# An antibody Fv meets a Dabb family protein

An aspartate sits near the end of a helix, beside a glutamine and an arginine. It marks our site on the target, a Dabb family protein from Acidobacteriota. Every structure and outcome here is computed by a predictive model, and no binding was measured.

Target sequence: MIRHIVLFKFNSNVTEAERAAVVAGFKAMPAAIAEIRDLEAGLNVVASPRAYDLALIVTFANRQDLERYVTHPAHLPAAQRGIDACAHIVSVDYETMH

Starting antibody: VH: EVQLVQSGAEVKKPGASVKVSCKASGFENDNFNSHWVRQRPGQGLEWIGWIITIYGGTMFDPKFQGKARITVDASISTAYLELSRLRSDDTAVYYCSRINYMYWGQGTLVTVSS VL: AVVMTQTPLSLPVTLGQPASISCKSSQSLRLGGEYNYLNWFQQRPGQSPKRLIYLGEYRDSGVPDRFSGSGSGTDFTLKISRVEAEDLGVYYCWQDLKVRITFGQGTKLEIK

The two are predicted to dock like this:
């Protein structure tokens, strides 16, 4: 399994409604993207100097499925909206047993 | 102050190319994603395409595929739209936009005439 | 592609009176049951477009509360409760549900 984790820090002008809509857009992807084995997205609830604002966690069977996901028509608009709204984005992709 | 400043008006002959610049200043973002839109005289808005710099990818309306190119020079915080094989019906104001269309450049008039 | 249809294309108004603009999409713009990926631009004469309403109903920063967006799925409305001279111009709906962005034809708000 491949686990894809993305942390987003929004531009300060992005509203609560826009942030929530970015989350909802990610949560709608599994219905349209068969390669997604599991997906979790959530807004940060703990203030700290090192905190980011949104976590996206996606699980794929293998690297090929992750690559298909990246260019998938249902992923691109959600990715564009989320990435374009953010000041900073970091990610990690790793192999897992689950 | 957050702003997008575009290059000045251009006059071109049919068959030429044009490159419009869009310099970003005051943005918190470490990406240089941009959207490009045009407006022909007396007409509505037409989407040209966008770039997501993290993926290095571009997407265009089919009408502009192979005609338009979007690039970024991150060292000067500037995005570019290049149009090739210009025709008279490419005469328009060209706009750049960022952060899900929250910010817009002032527009660049490109005039294509014989 | 998602086709966006605005009515009317020209809307004559009297200052101080309400105005209403309709936007219909060829497919639902609602995703996940919660949000509509339908937005409105305002373009004053000689100016760049300005984002006015996002996600069907939310006003962007600095937009007066006389502007409101409503609707869901395929049918959307922009209302101006009391038209002022600064509101004259062209209004566009547009969708960002799909990667290919599409715009309505525009509605010109002008004095009767």
């Amino acid at each position: 399994m491949i686990r894809h984790i993305v942390l987003f820090k929004f531009n300060s002008n992005v509203t609560e409604a826009e942030r929530a809509a970015v989350v909802a857009g990610f949560k709608a992807m599994p219905a349209a993207i068969a390669e997604i084995r599991d997906l979790e997205a959530g807004l940060n609830v703990v203030a700290s100097p090192r905190a980011y604002d949104l976590a996206l966690i996606v699980t794929f069977a293998n690297r090929q499925d992750l690559e298909r996901y990246v260019t998938h028509p249902a992923h691109l608009p959600a990715a564009q909206r989320g990435i374009d709204a953010c000041a900073h984005i970091v990610s990690v992709d790793y192999e897992t047993m689950h | 102050e957050v702003q997008l400043v575009q290059s000045g008006a251009e006059v071109k002959k049919p068959g030429a190319s044009v490159k419009v610049s869009c310099k970003a200043s005051g943005f918190e973002n470490d990406n240089f994603n941009s959207h490009w839109v045009r407006q022909r005289p007396g007409q509505g808005l037409e989407w040209i395409g966008w770039i997501i710099t993290i993926y290095g990818g571009t997407m265009f309306d089919p009408k502009f595929q192979g005609k338009a190119r979007i690039t970024v020079d991150a060292s000067i915080s500037t995005a570019y739209l290049e149009l090739s094989r210009l025709r008279s019906d490419d005469t328009a104001v060209y706009y750049c936009s960022r952060i899900n269309y929250m910010y817009w450049g002032q527009g660049t008039l490109v005039t294509v005439s014989s | 592609a998602v086709v966006m249809t605005q009515t009317p294309l020209s809307l004559p108004v009297t200052l101080g009176q309400p105005a209403s603009i309709s936007c219909k999409s060829s497919q639902s713009l609602r995703l996940g049951g919660e949000y509509n990926y339908l937005n409105w631009f305002q373009q004053r004469p000689g100016q760049s477009p300005k984002r006015l309403i996002y996600l069907g109903e939310y006003r962007d920063s600095g937009v007066p509360d006389r502007f409101s967006g409503s609707g869901s799925g395929t049918d959307f409305t922009l209302k101006i409760s009391r038209v002022e001279a600064e509101d004259l111009g062209v209004y566009y709906c547009w969708q960002d549900l799909k990667v290919r962005i599409t715009f309505g034809q525009g509605t010109k708000l002008e004095i009767k």

Numbering is sequential along each chain. Antibody residues are labelled heavy or light, and unlabelled residues, like that aspartate, Asp84, are the target's. Each trial is compared with the reference, the best design so far.

## Heavy His35Ser and light Lys98Met

What happens when a histidine facing the helix shrinks?

Prediction: Binding is expected to stay about the same. Heavy Ser35 gives up the histidine's hydrogen bonds to Gln80 and Asp84, while light Met98, like the lysine, only grazes Pro77. The contacts don't explain why the loss is tolerated.

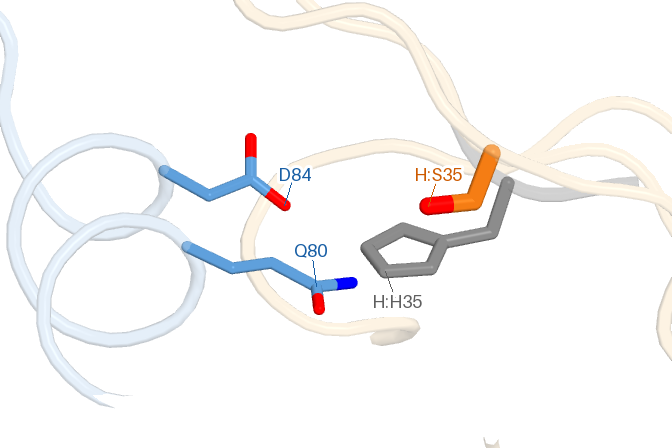
Heavy His35Ser beside Gln80 and Asp84, with the old side chain gray, the new one orange and target residues blue. Each close-up shows one of several predicted models, with close polar atoms joined by dashes; the description keeps to bonds found in a majority of the models.

## Heavy Glu28Thr and heavy Asn31Phe

How do threonine and phenylalanine fare in the first heavy loop?

Prediction: Modelled affinity hardly moves. Heavy Thr28 drops the hydrogen bonds to Ser12. Heavy Phe31 trades a bond to the Cys86 backbone for packing against Ile83, Cys86, His88 and Ile89, which may compensate.

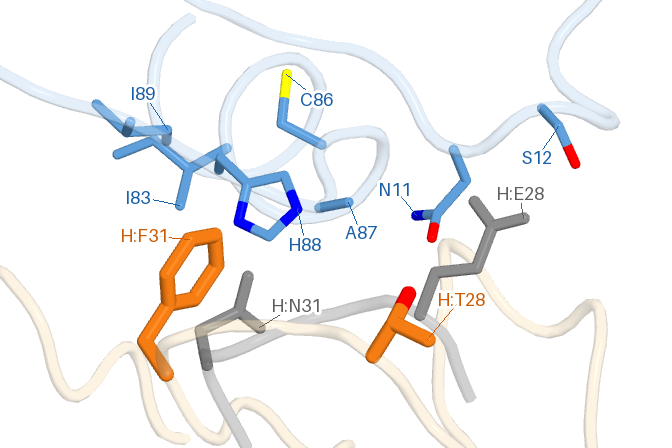
Heavy Asn31Phe and heavy Glu28Thr with Ser12, Ile83, Cys86 and His88.

## Heavy Asn31Leu and heavy Ile54Asp

What if one position turns hydrophobic and another acidic?

Prediction: The design comes out level in the prediction. Heavy Leu31 loses the Cys86 bond but settles against Ile83 and Ile89, which heavy Asp54 largely vacates. One loop appears to cover for the other.

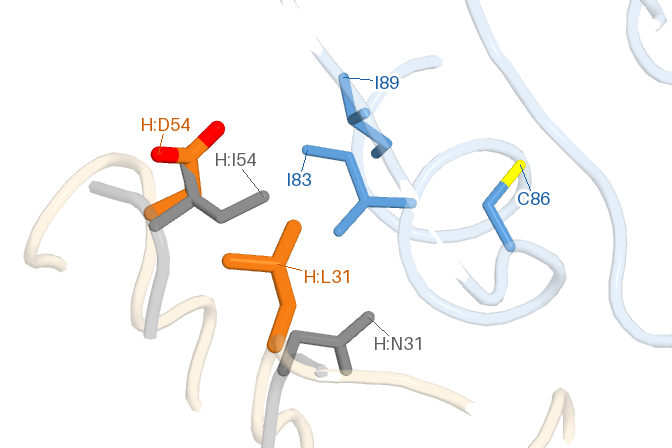
Heavy Asn31Leu and heavy Ile54Asp near Ile83, Cys86 and Ile89.

## Heavy Asn33Phe and light Leu31Arg

What do an added ring and positive charge do?

Prediction: They are predicted to impair binding. Heavy Asn33 rests against Asp84, and the phenylalanine also reaches Gln80 and Ile83. Nearby heavy residues lose contacts with Gln80, Cys86 and Ile89, suggesting crowding. Light Arg31 still meets Ala28, but may share the blame.

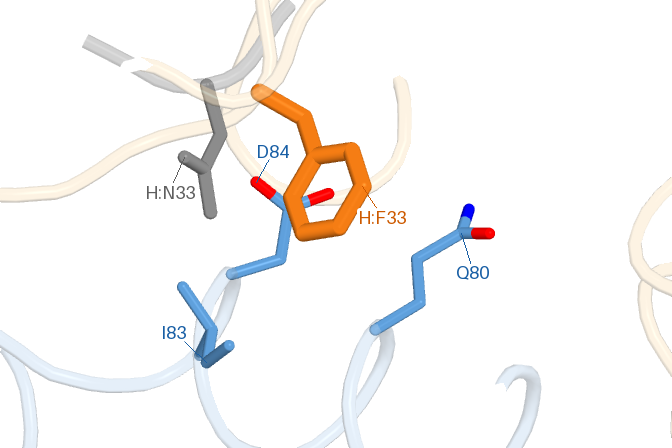
Heavy Asn33Phe beside Gln80, Ile83 and Asp84.

## Heavy Asn33Asp, light Tyr37Asn, light Leu55Thr and light Lys98Arg

How does the interface respond to polar substitutions across both chains?

Prediction: This is expected to be a far weaker binder. The original residues contact Asp84, Ala21 and Arg81, but the variant cannot be placed reliably on the target. Repulsion between heavy Asp33 and Asp84 is one possible cause.

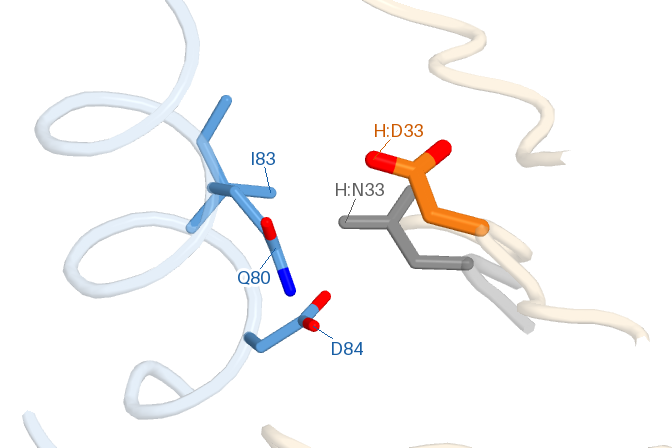
Heavy Asn33Asp with Gln80, Ile83 and Asp84.

## Heavy Met102Gln and light Leu55Val

Do a new amide and a shorter branch matter?

Prediction: Expected affinity is essentially unchanged. Heavy Gln102 turns a faint contact with Asn13 into a hydrogen bond, and light Val55 stays against Ala21. Heavy Ile99 loses its backbone bond to Asp84, perhaps offsetting the gain.

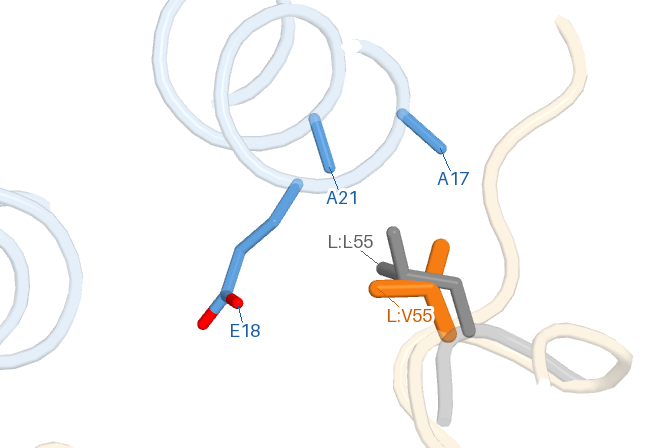
Light Leu55Val near Ala17, Glu18 and Ala21.

## Heavy Ile99Val and light Leu97Met

What comes of conservative substitutions in each chain's third loop?

Prediction: Little changes in computed binding. Heavy Val99 lacks the isoleucine's backbone hydrogen bond to Asp84, so that bond seems dispensable. Light Met97 skims Pro77 and Arg81, as the leucine does.

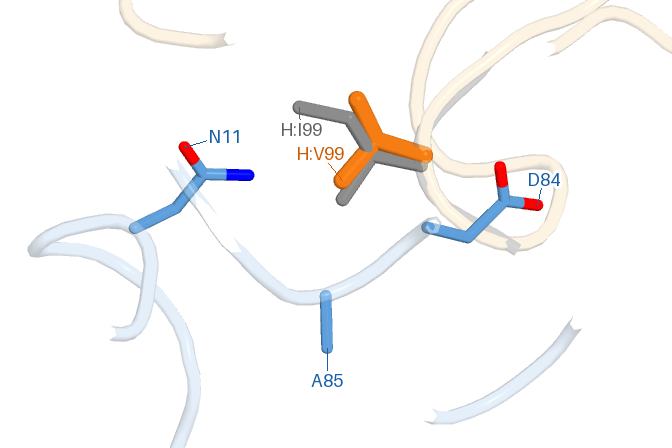
Heavy Ile99Val near Asn11, Asp84 and Ala85.

## Heavy Ile99Gly and light Leu31Val

What if one side chain disappears and another shortens?

Prediction: The pair is predicted to improve binding and becomes the reference. Heavy Gly99 loses the backbone bond to Asp84, while light Val31 shifts its packing from Ala28 to Ala24. Heavy Asn33 now hydrogen bonds to Asp84. Less bulk may let the loops settle, though either substitution could be responsible.

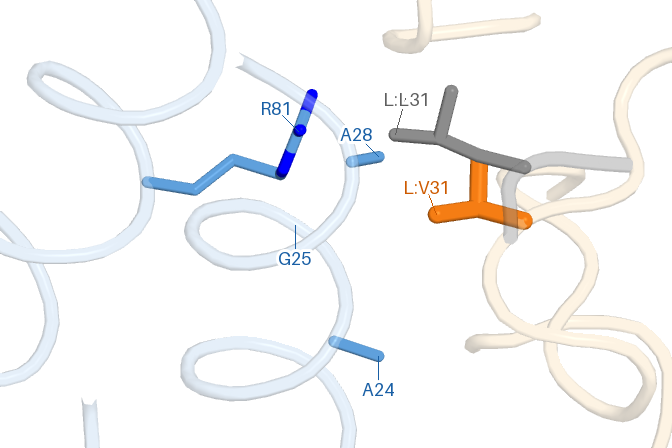
Light Leu31Val with Ala24, Gly25 and Ala28.

## Heavy Asn100Ala and light Tyr37Trp

How do a smaller and a larger residue behave around Arg81?

Prediction: Together they are expected to reduce affinity. Heavy Asn100 hydrogen bonds to Gln80, the Arg81 backbone and, through its own backbone, Asp84. Alanine merely brushes Asp84. Light Trp37 lies against Ala21 and Arg81 without the tyrosine's bond to the Ala21 backbone. The lost asparagine network is a plausible cause.

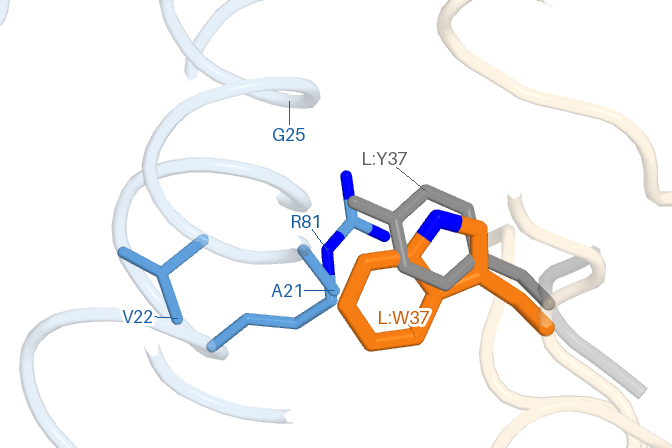
Light Tyr37Trp with Ala21, Gly25 and Arg81.

## Light Tyr35Phe and light Tyr54Phe

What do these tyrosine hydroxyls contribute?

Prediction: Binding is modelled as about equal without them. Light Phe35 still covers Ala20, Ala21 and Ala24. Light Phe54 loses the hydrogen bond to Thr15 but remains against Glu18, suggesting that the rings do most of the work.

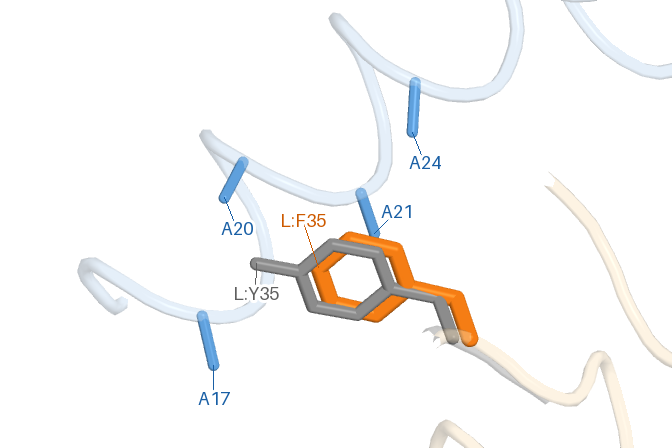
Light Tyr35Phe beside Ala20, Ala21 and Ala24.

## Heavy Asn33Lys and light Gly32Tyr

What follows from a lysine near Asp84 and a tyrosine near Ala24?

Prediction: The variant comes out behind in the prediction. Heavy Lys33 bonds to Gln80 and now uses its backbone to bond Asp84, while heavy His35 loses hold of Gln80. Light Tyr32 extends a marginal Ala24 contact into packing on Ala24, Lys27 and Ala28. The added bulk may disturb more than it contributes.

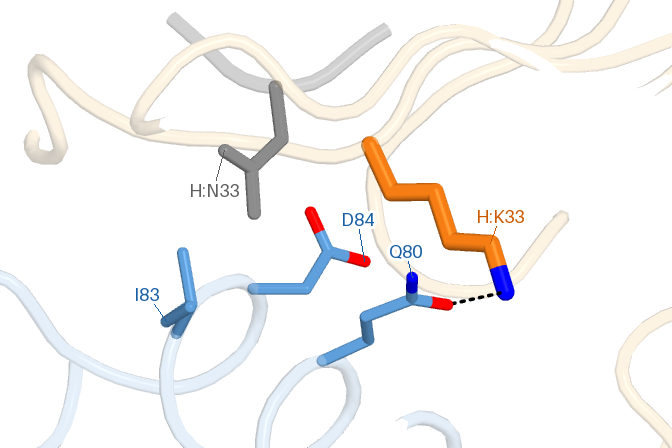
Heavy Asn33Lys beside Gln80, Ile83 and Asp84.

## Heavy Asn29Ser, light Tyr35Phe, light Lys98Tyr and light Ile101His

How do substitutions scattered over several loops add up?

Prediction: This set is predicted to boost binding and is carried forward. Heavy Ser29 replaces packing on Ala87 with a hydrogen bond to the Cys86 backbone, and heavy Asp30 regains a bond to His88. Light Phe35 keeps its alanine contacts, light Tyr98 stays peripheral, and light His101 newly edges up to Gln80. A better seated heavy loop might explain the gain, but no substitution is isolated.

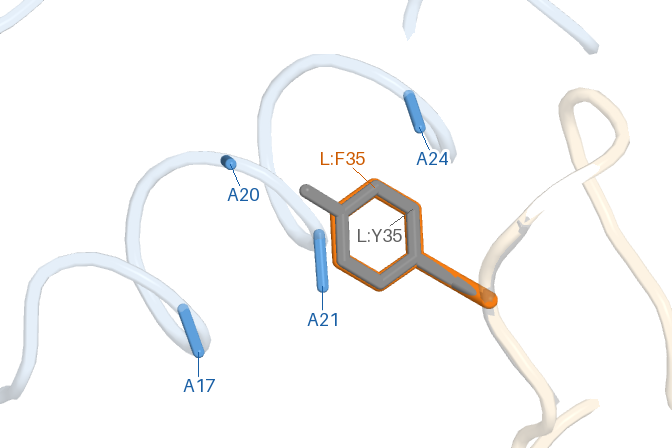
Light Tyr35Phe with Ala17, Ala20, Ala21 and Ala24.

## Heavy Glu28Arg, heavy Ser29Leu, heavy Gly99Glu and heavy Tyr103Pro

What if the heavy chain changes in both charge and shape?

Prediction: A weaker binder is expected. Heavy Arg28, heavy Leu29 and heavy Pro103 forfeit hydrogen bonds to Ser12, Cys86 and Asn13, respectively. Heavy Glu99 gains bonds to Asn11 and Asn13, but the antibody shifts, and heavy Asp30 loses its backbone pairing with Ala87. The first heavy loop seems to lose its anchoring.

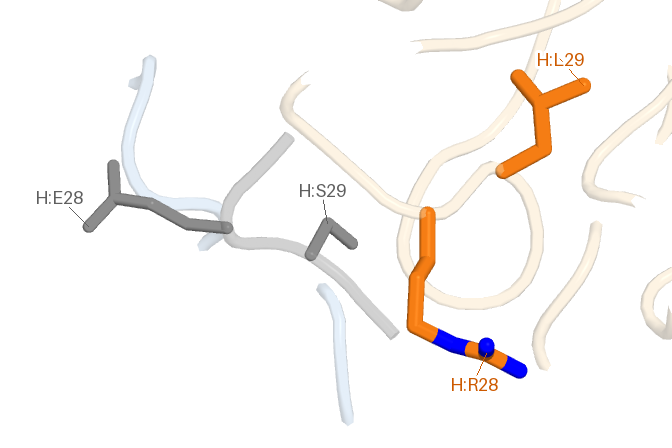
Heavy Glu28Arg and heavy Ser29Leu, with the old binder overlaid on the new pose and no target residues drawn.

## Heavy Asn100Phe and light Tyr98Gly

What happens when the heavy chain gains a ring and the light chain sheds one?

Prediction: The exchange is predicted to diminish binding. Heavy Phe100 leans on Arg81 and Asp84 but makes none of the asparagine's hydrogen bonds. Light Gly98 stays marginal, while the light Val99 backbone and light His101 take over bonding to Gln80 from heavy His35. As with alanine at heavy position 100, the missing polar network may be the cost.

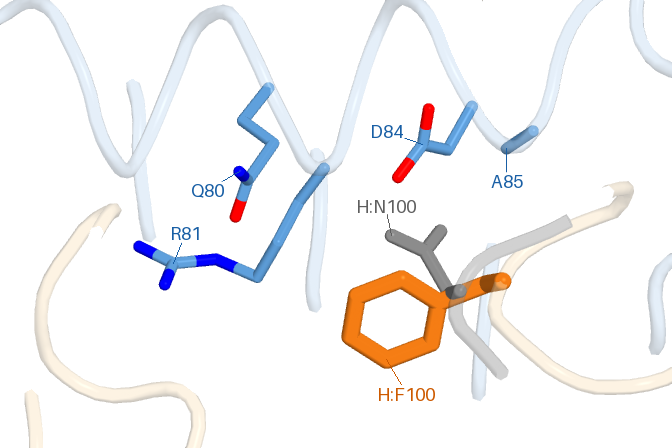
Heavy Asn100Phe with Gln80, Arg81 and Asp84.

## Light Tyr37Phe and light Tyr98Ser

How does trimming this pair of tyrosines play out?

Prediction: It is expected to enhance affinity, and the design becomes the reference. Light Phe37 loses the bond to the Ala21 backbone but stays against Ala21 and Arg81. Light Ser98, like the tyrosine, has little direct contact, while the light Val99 backbone and light His101 bond to Gln80. That rearrangement also appears in the previous trial, so it cannot alone account for the outcome.

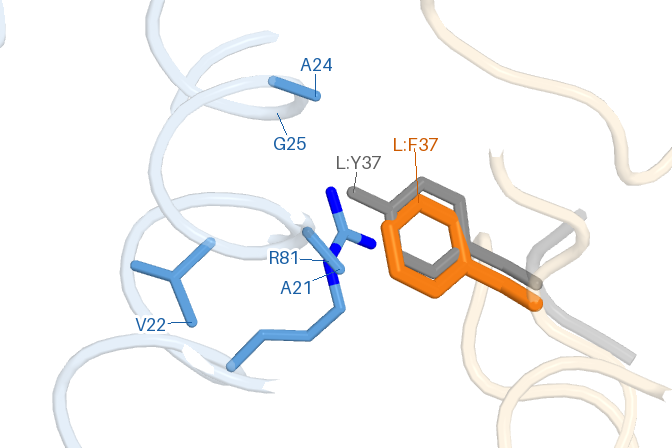
Light Tyr37Phe with Ala21, Ala24, Gly25 and Arg81.

## Heavy Tyr55Ile and light Leu97Met

Do isoleucine and methionine alter the picture?

Prediction: Computed binding holds steady, and the reference stays. Heavy Ile55 gives up only a glancing contact with Ile83. Light Met97 keeps the bond to Arg81, which runs through the antibody's backbone.

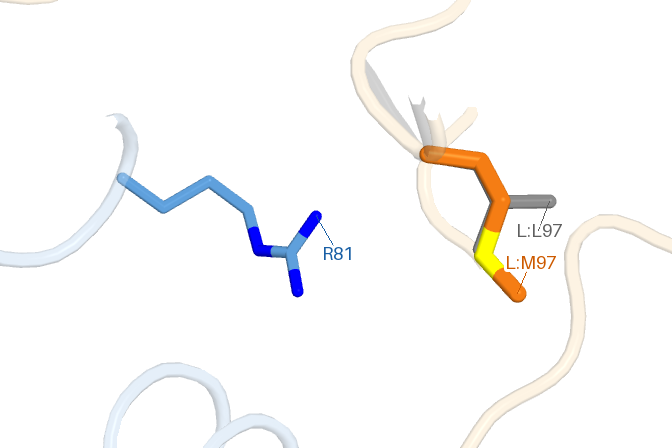
Light Leu97Met beside Arg81.

## The resulting design

The best design carries Asn29Ser and Ile99Gly in the heavy chain, and Leu31Val, Tyr35Phe, Tyr37Phe, Lys98Ser and Ile101His in the light chain. It is expected to be a far stronger binder than the start, with a confidently modelled interface.

Final antibody: VH: EVQLVQSGAEVKKPGASVKVSCKASGFESDNFNSHWVRQRPGQGLEWIGWIITIYGGTMFDPKFQGKARITVDASISTAYLELSRLRSDDTAVYYCSRGNYMYWGQGTLVTVSS VL: AVVMTQTPLSLPVTLGQPASISCKSSQSLRVGGEFNFLNWFQQRPGQSPKRLIYLGEYRDSGVPDRFSGSGSGTDFTLKISRVEAEDLGVYYCWQDLSVRHTFGQGTKLEIK

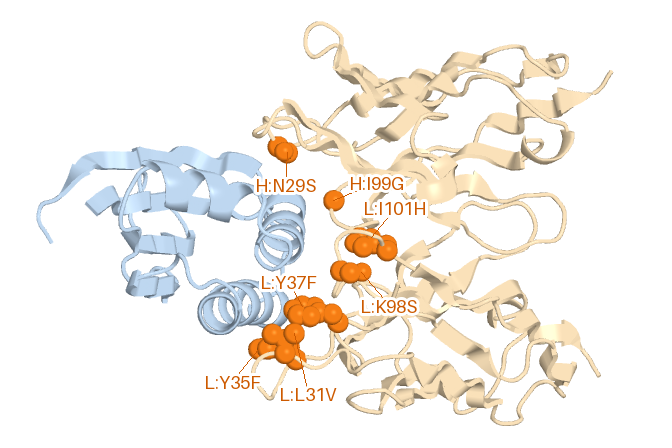
The final complex, with the target pale blue, the binder pale orange and side chains that differ from the start as orange spheres.

## What this target wants

Around Gln80, Arg81 and Asp84, the predictions favor hydrogen bonding partners. In the final model, heavy His35 and heavy Trp50 bond to Asp84, while the third light loop holds Gln80 and Arg81, largely through its backbone. Heavy positions 28 to 31 attach to Ser12 and the stretch from Cys86 to His88 through polar groups, although hydrophobic residues appear tolerated at heavy 31.

The alanine-rich helix suits nonpolar surfaces such as light Phe35, light Phe37 and light Leu55, with light Arg51 forming a salt bridge to Glu18. Heavy Ile52 and heavy Ile54 cover Ile83.

The predictions also favor keeping asparagine at heavy 33 and heavy 100. Every design replacing either falls behind, though always with other substitutions, and heavy Asn100 is not among the final model's steady contacts. They argue against bulk or charge at heavy 33, nonpolar residues at heavy 100, and stripping several polar anchors from the heavy loops at once.